Engineer: The target is a Pvc16 family protein from Psychroserpens.

Target sequence: MLLDTLRFIHLTLDTALKHTFKSRDAMISIAGVTSTTSKTPLRLSLVNIDAEHTQHVAISRQRSGSSTPTHKKLFVLISANPELSYDEGIRYLEEAMAWFESHEVFSQQTYVNLPKHIERITTEAYSQTLEGQSVLWQGLGAAYQPSVVYQLRVVVAADIGVTPAVSIEGDREVME

Starting minibinder: HISPTEKILRKMAKKFLDEHPEFTKEERKEFKKEFKEFLKRFEKNGLFGDPDPAIEPFLVFEAAFLERLQ

The two are predicted to dock like this:
């Protein structure tokens, strides 16, 4: 589940960045900020999960088991590879930020590789104070690099037994 | 009739297959089957009106297909 979400965001963003930069090589990889084996210009790291929100939703939905969607919040860090010059790191980071600005919602209608148990993913930039940023990088055990944090809100699909009766579209679909 | 978006995607799919001569007959058949489902999804959801919304999802579809072959 967590890894499925990270892999989806990674593949989708990496594909877009490769297209933008006309690169045959990977542009972003799932890696920690201290990785010595990742050579991509950018790194995607999971840095927090909102357990309180997830726990709250699960408690309120225990009545019949699983007929209602749940929400999870993941926080991912996109950071520049420390082997890049400062200017290069900012350039790649800026393109990733631009991609997120145009990709606030991912749904099953558009992305065939979105895991089937995920109804949609919503993304939003997460602002940190300078102090919060310092604490984060200190906890990650690395020197600061140009970076941004995104909040991913993952809506987990309801039990597959629930089929909306929505053929509705109805009146248009039956024009025959 | 075939929308401009569908024509572009069919050309991109053919180019993808031509760029991968290493695919077996079974792999090519599976790609064509999955591509047909991709087209149906976009048609069902009314997404064939403008090729820009379909390009990145199709590139992701190709990337996901390659990833499964490994």
């Amino acid at each position: 589940m967590l890894l499925d979400t990270l892999r989806f965001i990674h593949l989708t963003l990496d594909t877009a960045l490769k297209h933008t930069f006309k690169s045959r090589d990977a542009m972003i990889s799932i890696a920690g900020v201290t990785s010595t084996t990742s050579k991509t210009p950018l790194r995607l790291s999971l840095v927090n999960i909102d357990a309180e929100h997830t726990q709250h939703v699960a408690i309120s939905r225990q009545r019949s088991g699983s007929s209602t969607p749940t929400h999870k919040k993941l926080f991912v860090l996109i950071s520049a590879n420390p082997e890049l010059s400062y200017d290069e790191g900012i350039r790649y980071l800026e393109e990733a930020m631009a991609w997120f600005e145009s990709h606030e919602v991912f749904s099953q209608q558009t992305y065939v590789n979105l895991p089937k148990h995920i109804e949609r993913i919503t993304t939003e930039a997460y602002s940190q104070t300078l102090e919060g940023q310092s604490v984060l990088w200190q906890g990650l055990g690395a020197a600061y690099q140009p970076s941004v944090v995104y909040q991913l809100r993952v809506v987990v699909a309801a039990d597959i037994g629930v089929t909306p009766a929505v053929s509705i579209e109805g009146d248009r679909e039956v024009m025959e | 009739h075939i929308s401009p978006t569908e024509k572009i995607l069919r050309k991109m799919a053919k180019k993808f297959l031509d760029e991968h001569p290493e695919f077996t007959k079974e792999e090519r058949k599976e790609f064509k089957k999955e591509f047909k489902e991709f087209l149906k999804r976009f048609e069902k959801n009314g997404l064939f009106g403008d090729p820009d919304p379909a390009i990145e999802p199709f590139l992701v579809f190709e990337a996901a297909f390659l990833e499964r072959l490994q």

Analyst: All structures and outcomes here are computed predictions, judged at the binding interface, rather than measurements.

Engineer: The first trial makes N45->R/F61->W, on the binder's second and third helices. What happens?

Analyst: The modelled interface deteriorates, so the starting design remains the baseline. R45 lies against the target's Q109 as asparagine did, and W61 meets the target's V112 as phenylalanine did. The larger side chains find no new partners, but the contacts don't show which substitution causes the loss.

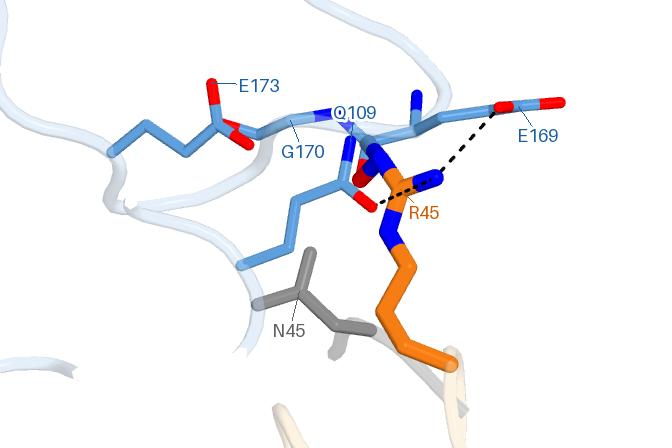
N45->R, with the old side chain in gray, the new one in orange, and target residues Q109, E169, G170 and E173 in blue. Only one of the repeated predictions is pictured each time, with dashes for its possible hydrogen bonds; the text goes by what most predictions agree on, which may be fewer bonds.

Engineer: What about E67->W, near the end of helix 3?

Analyst: The interface deteriorates in the prediction. The glutamate only grazes the target's L11, and tryptophan makes no steady contact with the target at all. A large aromatic ring might seem a natural partner for leucine, but here it replaces a charge without adding packing.

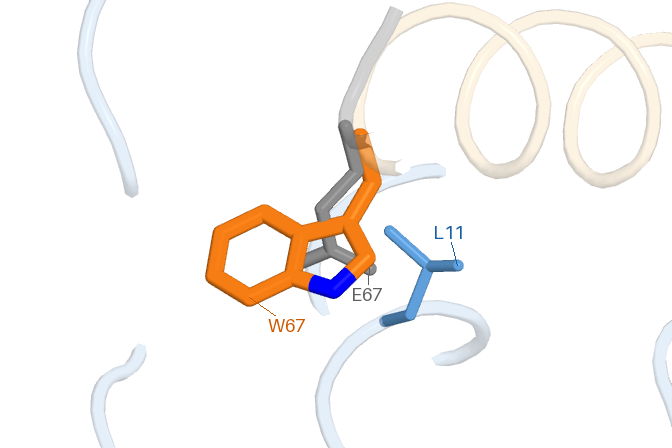
E67->W beside the target's L11.

Engineer: And R41->L/E67->V?

Analyst: The modelled interface holds about level, and neither substitution is kept. On helix 2, leucine gives up arginine's hydrogen bond to the backbone of target Q108, retains contact with Q109 and V112, and adds T110. Binder N45 gains a hydrogen bond to the backbone of target Q109, while V67 only skims target L11. The gains and losses may cancel.

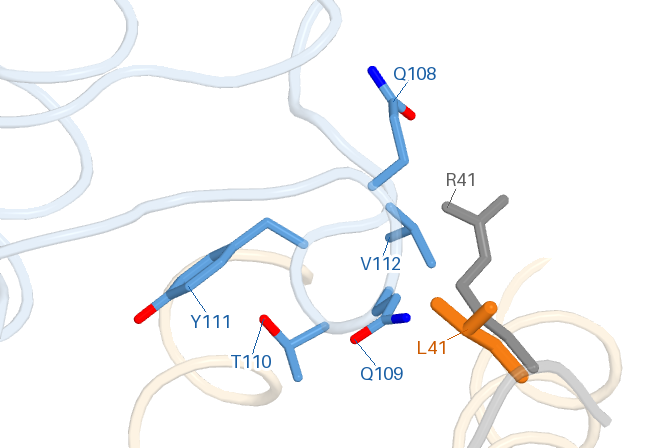
R41->L with the target stretch from Q108 to V112.

Engineer: How does V60->S/A64->N fare on helix 3?

Analyst: The predicted interface deteriorates sharply. In the baseline, V60 nestles among the target's T12, T15 and Y111, and A64 rests against its N113. With both made polar, the binder can't be placed reliably. Lost nonpolar packing is a plausible cause, though this trial doesn't separate the positions.

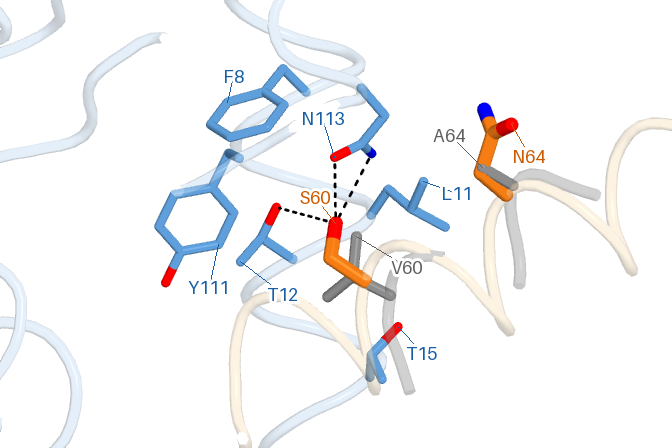
V60->S/A64->N with target residues including T12, T15, Y111 and N113.

Engineer: What does A63->E do on the same helix?

Analyst: It makes the modelled interface deteriorate. Glutamate still lies against the target's L11, and binder E56 even gains a hydrogen bond to target Y111. The likely cost is putting a charge against a hydrophobic leucine, where alanine's methyl group is a better match.

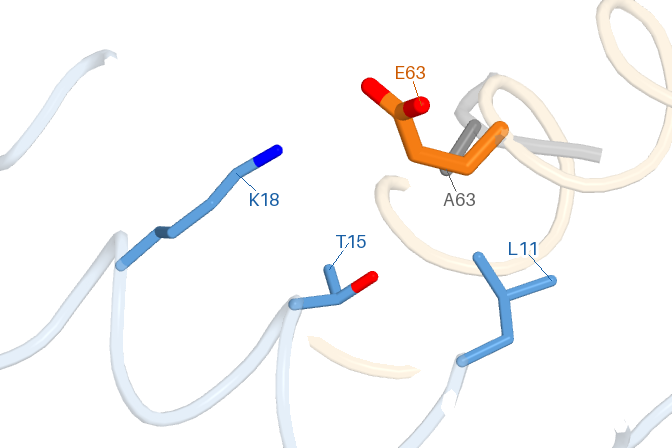
A63->E near the target's L11, T15 and K18.

Engineer: Next is F38->A/F42->W, both on helix 2.

Analyst: The modelled interface improves, and this becomes the baseline. W42 keeps phenylalanine's contact with the target's T110 and adds a hydrogen bond to its backbone, which an indole NH can donate and a phenyl ring cannot. Binder loop residue L47 also settles against T110. Position 38 only brushes target V112, before and after. The new bond is an attractive explanation, but the substitutions arrive together, so neither gets sole credit.

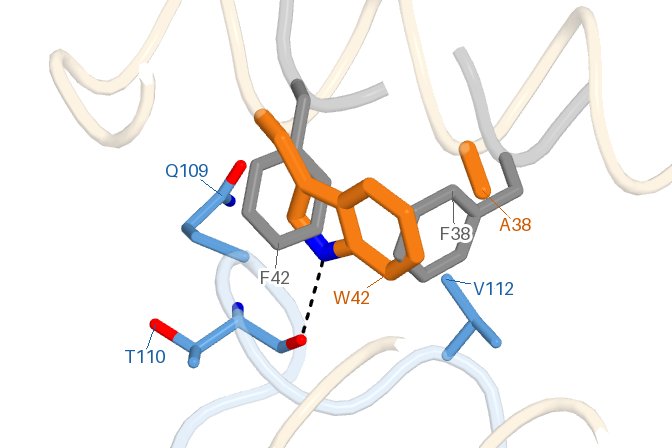
F38->A/F42->W with the target's Q109, T110 and V112.

Engineer: What comes of P53->L, in helix 3?

Analyst: The predicted interface improves, so L53 is carried forward. Neither proline nor leucine has a lasting contact with the target, but nearby binder E56 gains a hydrogen bond to target Y111. Removing proline's backbone constraint may let the helix present E56 more favorably, though that is an inference.

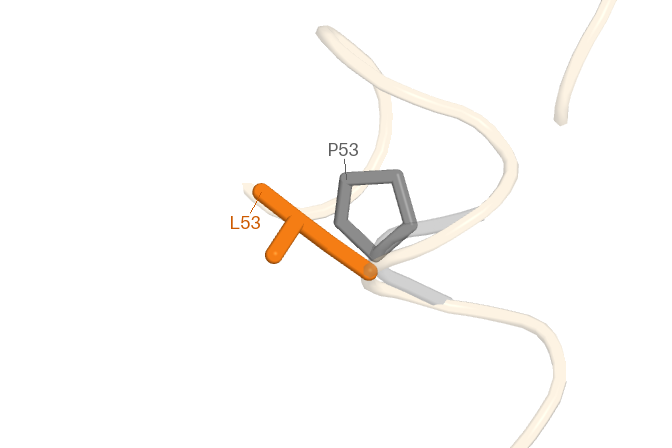
P53->L on the binder, with no target residue close enough to be drawn.

Engineer: And E67->Q?

Analyst: The modelled interface is essentially unchanged, and the baseline keeps E67. Glutamine grazes the target's L11 just as glutamate does, which suggests that the negative charge matters little at this edge of the site.

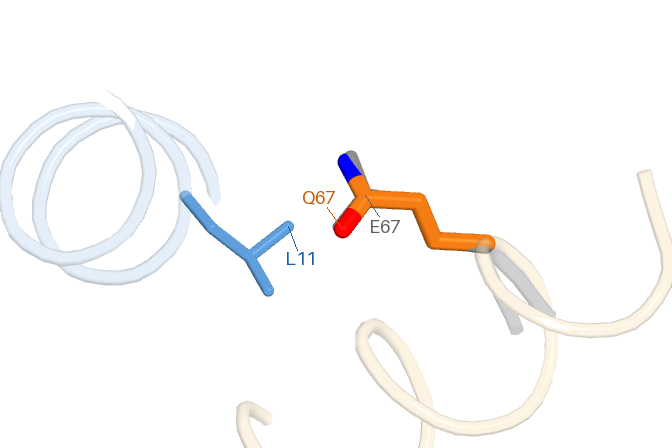
E67->Q beside the target's L11.

Engineer: What happens with V60->Q?

Analyst: There is a large deterioration in the modelled interface. Valine fits between T12 and T15 on a target helix and Y111 on a target loop, whereas the glutamine variant has no dependable placement. A longer side chain with a polar tip probably suits that space poorly.

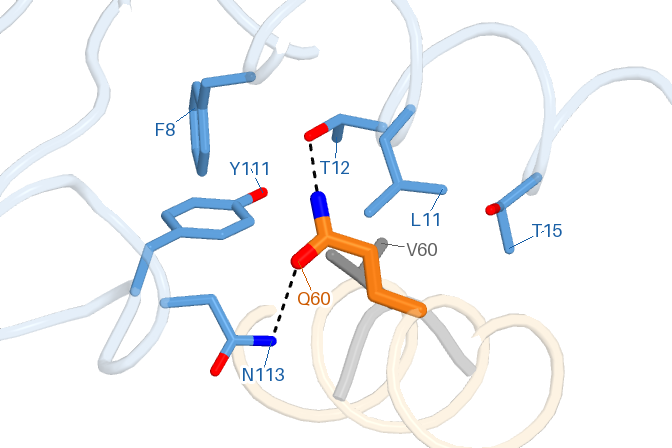
V60->Q with target residues including T12, T15 and Y111.

Engineer: And V60->D, at the same position?

Analyst: Again the predicted interface deteriorates severely, and the binder's position is too uncertain to describe new contacts. Aspartate is closer to valine in size, but burying its charge against the target's T12, T15 and Y111 would be costly. Together with serine and glutamine, it points to a need for nonpolar character here.

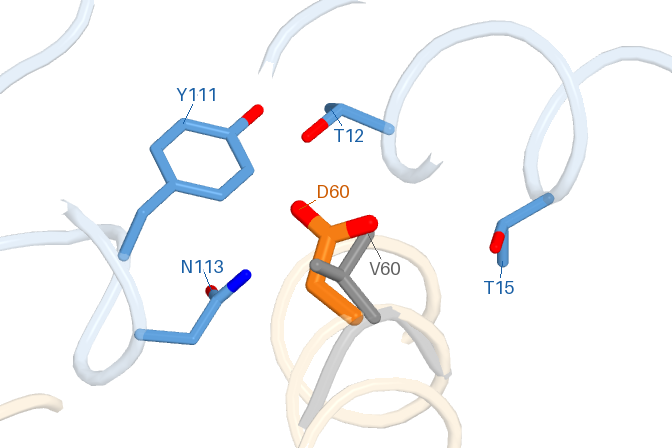
V60->D, laid onto the earlier design's pose, with the target's T12, T15, Y111 and N113.

Engineer: How about R41->A/F61->Y?

Analyst: With that pair, the modelled interface deteriorates. Alanine loses arginine's hydrogen bond to target Q108 and its contact with V112, and scarcely reaches Q109. Y61 still meets target V112, and binder A38 now does too, but E56 loses its bond to target Y111. Too little side chain at 41 could explain the result, as could the added hydroxyl at 61.

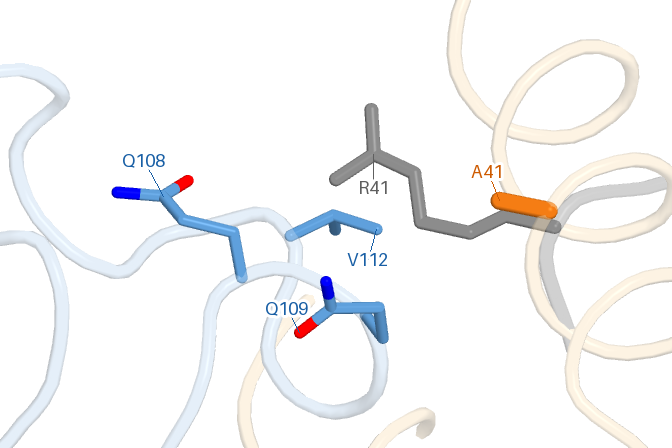
R41->A with the target's Q108, Q109 and V112.

Engineer: What does A38->L give on helix 2?

Analyst: No clear change in the predicted interface, so A38 stays. Leucine makes fuller contact with the target's V112, but other packing falls away: binder R41 with target V112, W42 with target T110, and A64 with target N113. The extra bulk seems to redistribute contact without a net gain.

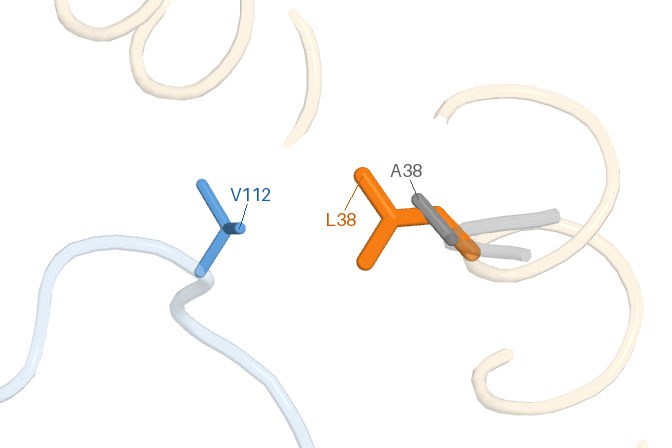
A38->L beside the target's V112.

Engineer: Next is W42->Y.

Analyst: The modelled interface deteriorates greatly. Tyrosine loses the hydrogen bond to the backbone of target T110 and keeps only a glancing contact with that residue. The binder shifts, with N45 gaining a bond to the backbone of target Q109 and E56 losing its bond to target Y111. Tyrosine can donate a hydrogen bond too, so tryptophan's advantage probably lies in its ring shape and where it holds the donor.

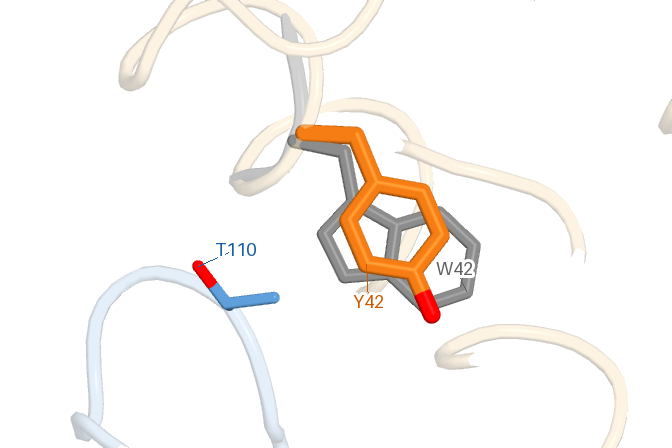
W42->Y beside the target's T110, with the old binder laid onto the new pose.

Engineer: What about R41->V?

Analyst: The modelled interface improves, and V41 joins the baseline. Valine gives up the hydrogen bond to the backbone of target Q108 but stays against Q109 and V112, and binder A38 now closes on V112 as well. That bond appears dispensable, and a compact, branched side chain may fit this loop more neatly. The earlier leucine and alanine came with other substitutions, so they are less direct comparisons.

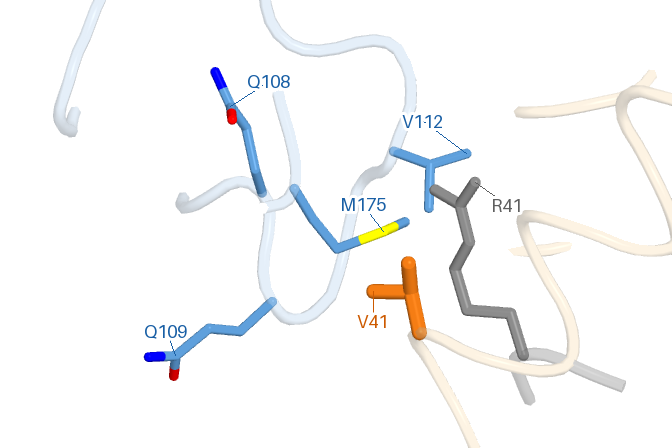
R41->V with the target's Q108, Q109, V112 and M175.

Engineer: How does F35->L/L47->V fare, in helix 2 and the following loop?

Analyst: The predicted interface stays much the same, and neither is adopted. Position 35 has no persistent target contact with either side chain. The shorter V47 only skims the target's Q109 and T110, where leucine rests against T110, so that contact may be a minor contributor.

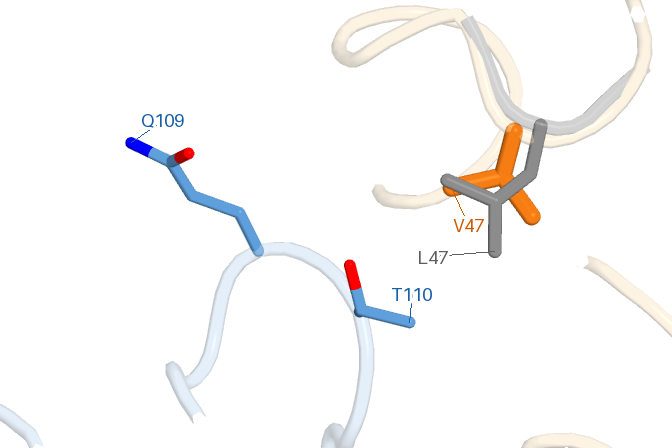
L47->V with the target's Q109 and T110.

Engineer: And E27->D, on helix 2?

Analyst: It leaves the modelled interface about where it was, and E27 remains. The side chain shortens while keeping its charge, and neither version engages the target steadily.

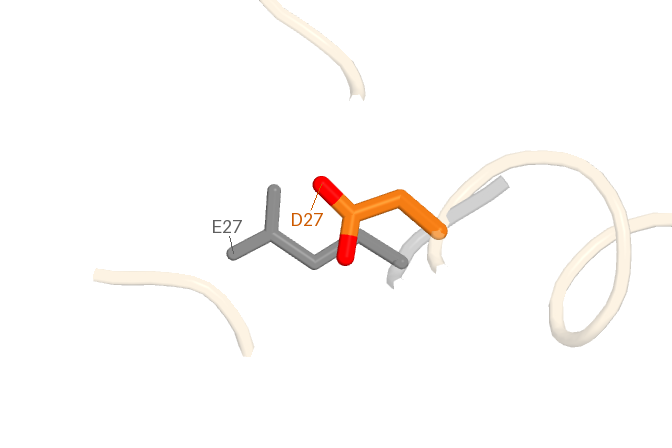
E27->D on the binder, with no target residue near enough to be shown.

Engineer: What happens with V41->L/E56->K?

Analyst: The modelled interface deteriorates heavily, and the baseline stands. On helix 3, E56 hydrogen-bonds to the target's W99, H103 and Y111. Lysine cannot accept hydrogen bonds as a carboxylate does, and is left with a faint contact to H103. L41 keeps target Q109 but loses V112, from which binder A38 and W42 also withdraw, while N45 gains a bond to the backbone of target Q109. The charge reversal is the likelier cause, since leucine was tolerated in an earlier pair, but this trial doesn't isolate it.

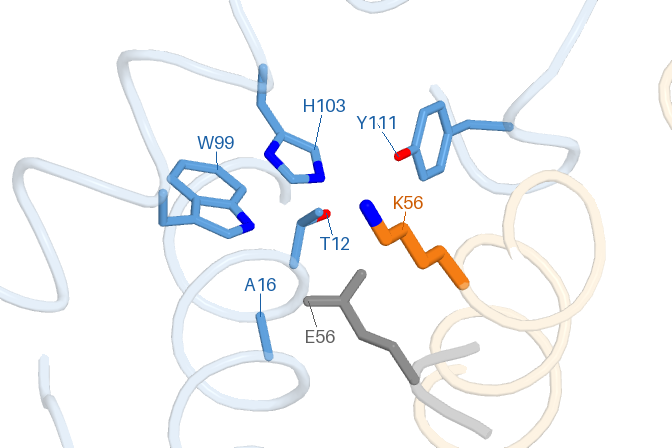
E56->K with the target's T12, A16, W99, H103 and Y111.

Engineer: Which design is best overall?

Analyst: The one carrying F38->A/R41->V/F42->W/P53->L. Its modelled interface improves greatly over the start and is predicted with confidence.

Final sequence: HISPTEKILRKMAKKFLDEHPEFTKEERKEFKKEFKEALKVWEKNGLFGDPDLAIEPFLVFEAAFLERLQ

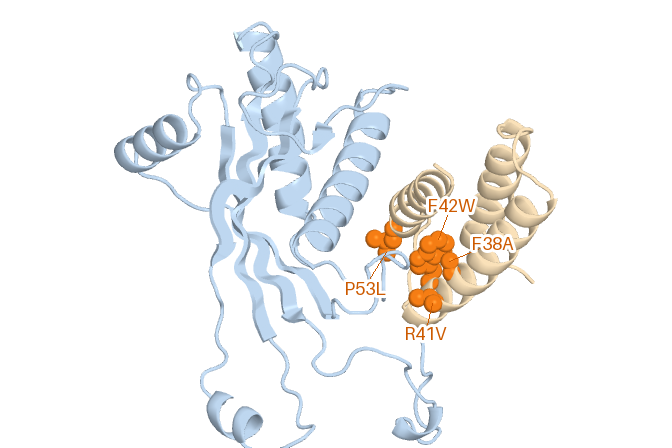
The whole final complex, with the target in pale blue, the binder in pale orange, and side chains that differ from the start as orange spheres.

Engineer: So what does this target want from a binder?

Analyst: The predictions favor a binder that holds the target's Q109 to N113 loop while laying helix 3 along the target helix bearing L11 to H19. On binder helix 2, they favor tryptophan at 42, bonded to the backbone of target T110, and a compact valine at 41 against target Q109 and V112. Alanine suffices at 38.

On helix 3, they favor nonpolar valine at 60 among target T12, T15 and Y111, and apparently glutamate at 56 for hydrogen bonds with target W99, H103 and Y111. Leucine is preferred to proline at 53, probably for an indirect reason. Binder P57, L59, F61, A63 and A64 supply the surrounding nonpolar contact.

The predictions argue against polar or charged residues at 60, tyrosine at 42, glutamate at 63, tryptophan at 67 and, most likely, lysine at 56. Added bulk or an extra hydrogen bond is not enough by itself: the side chain has to suit the patch of target it faces.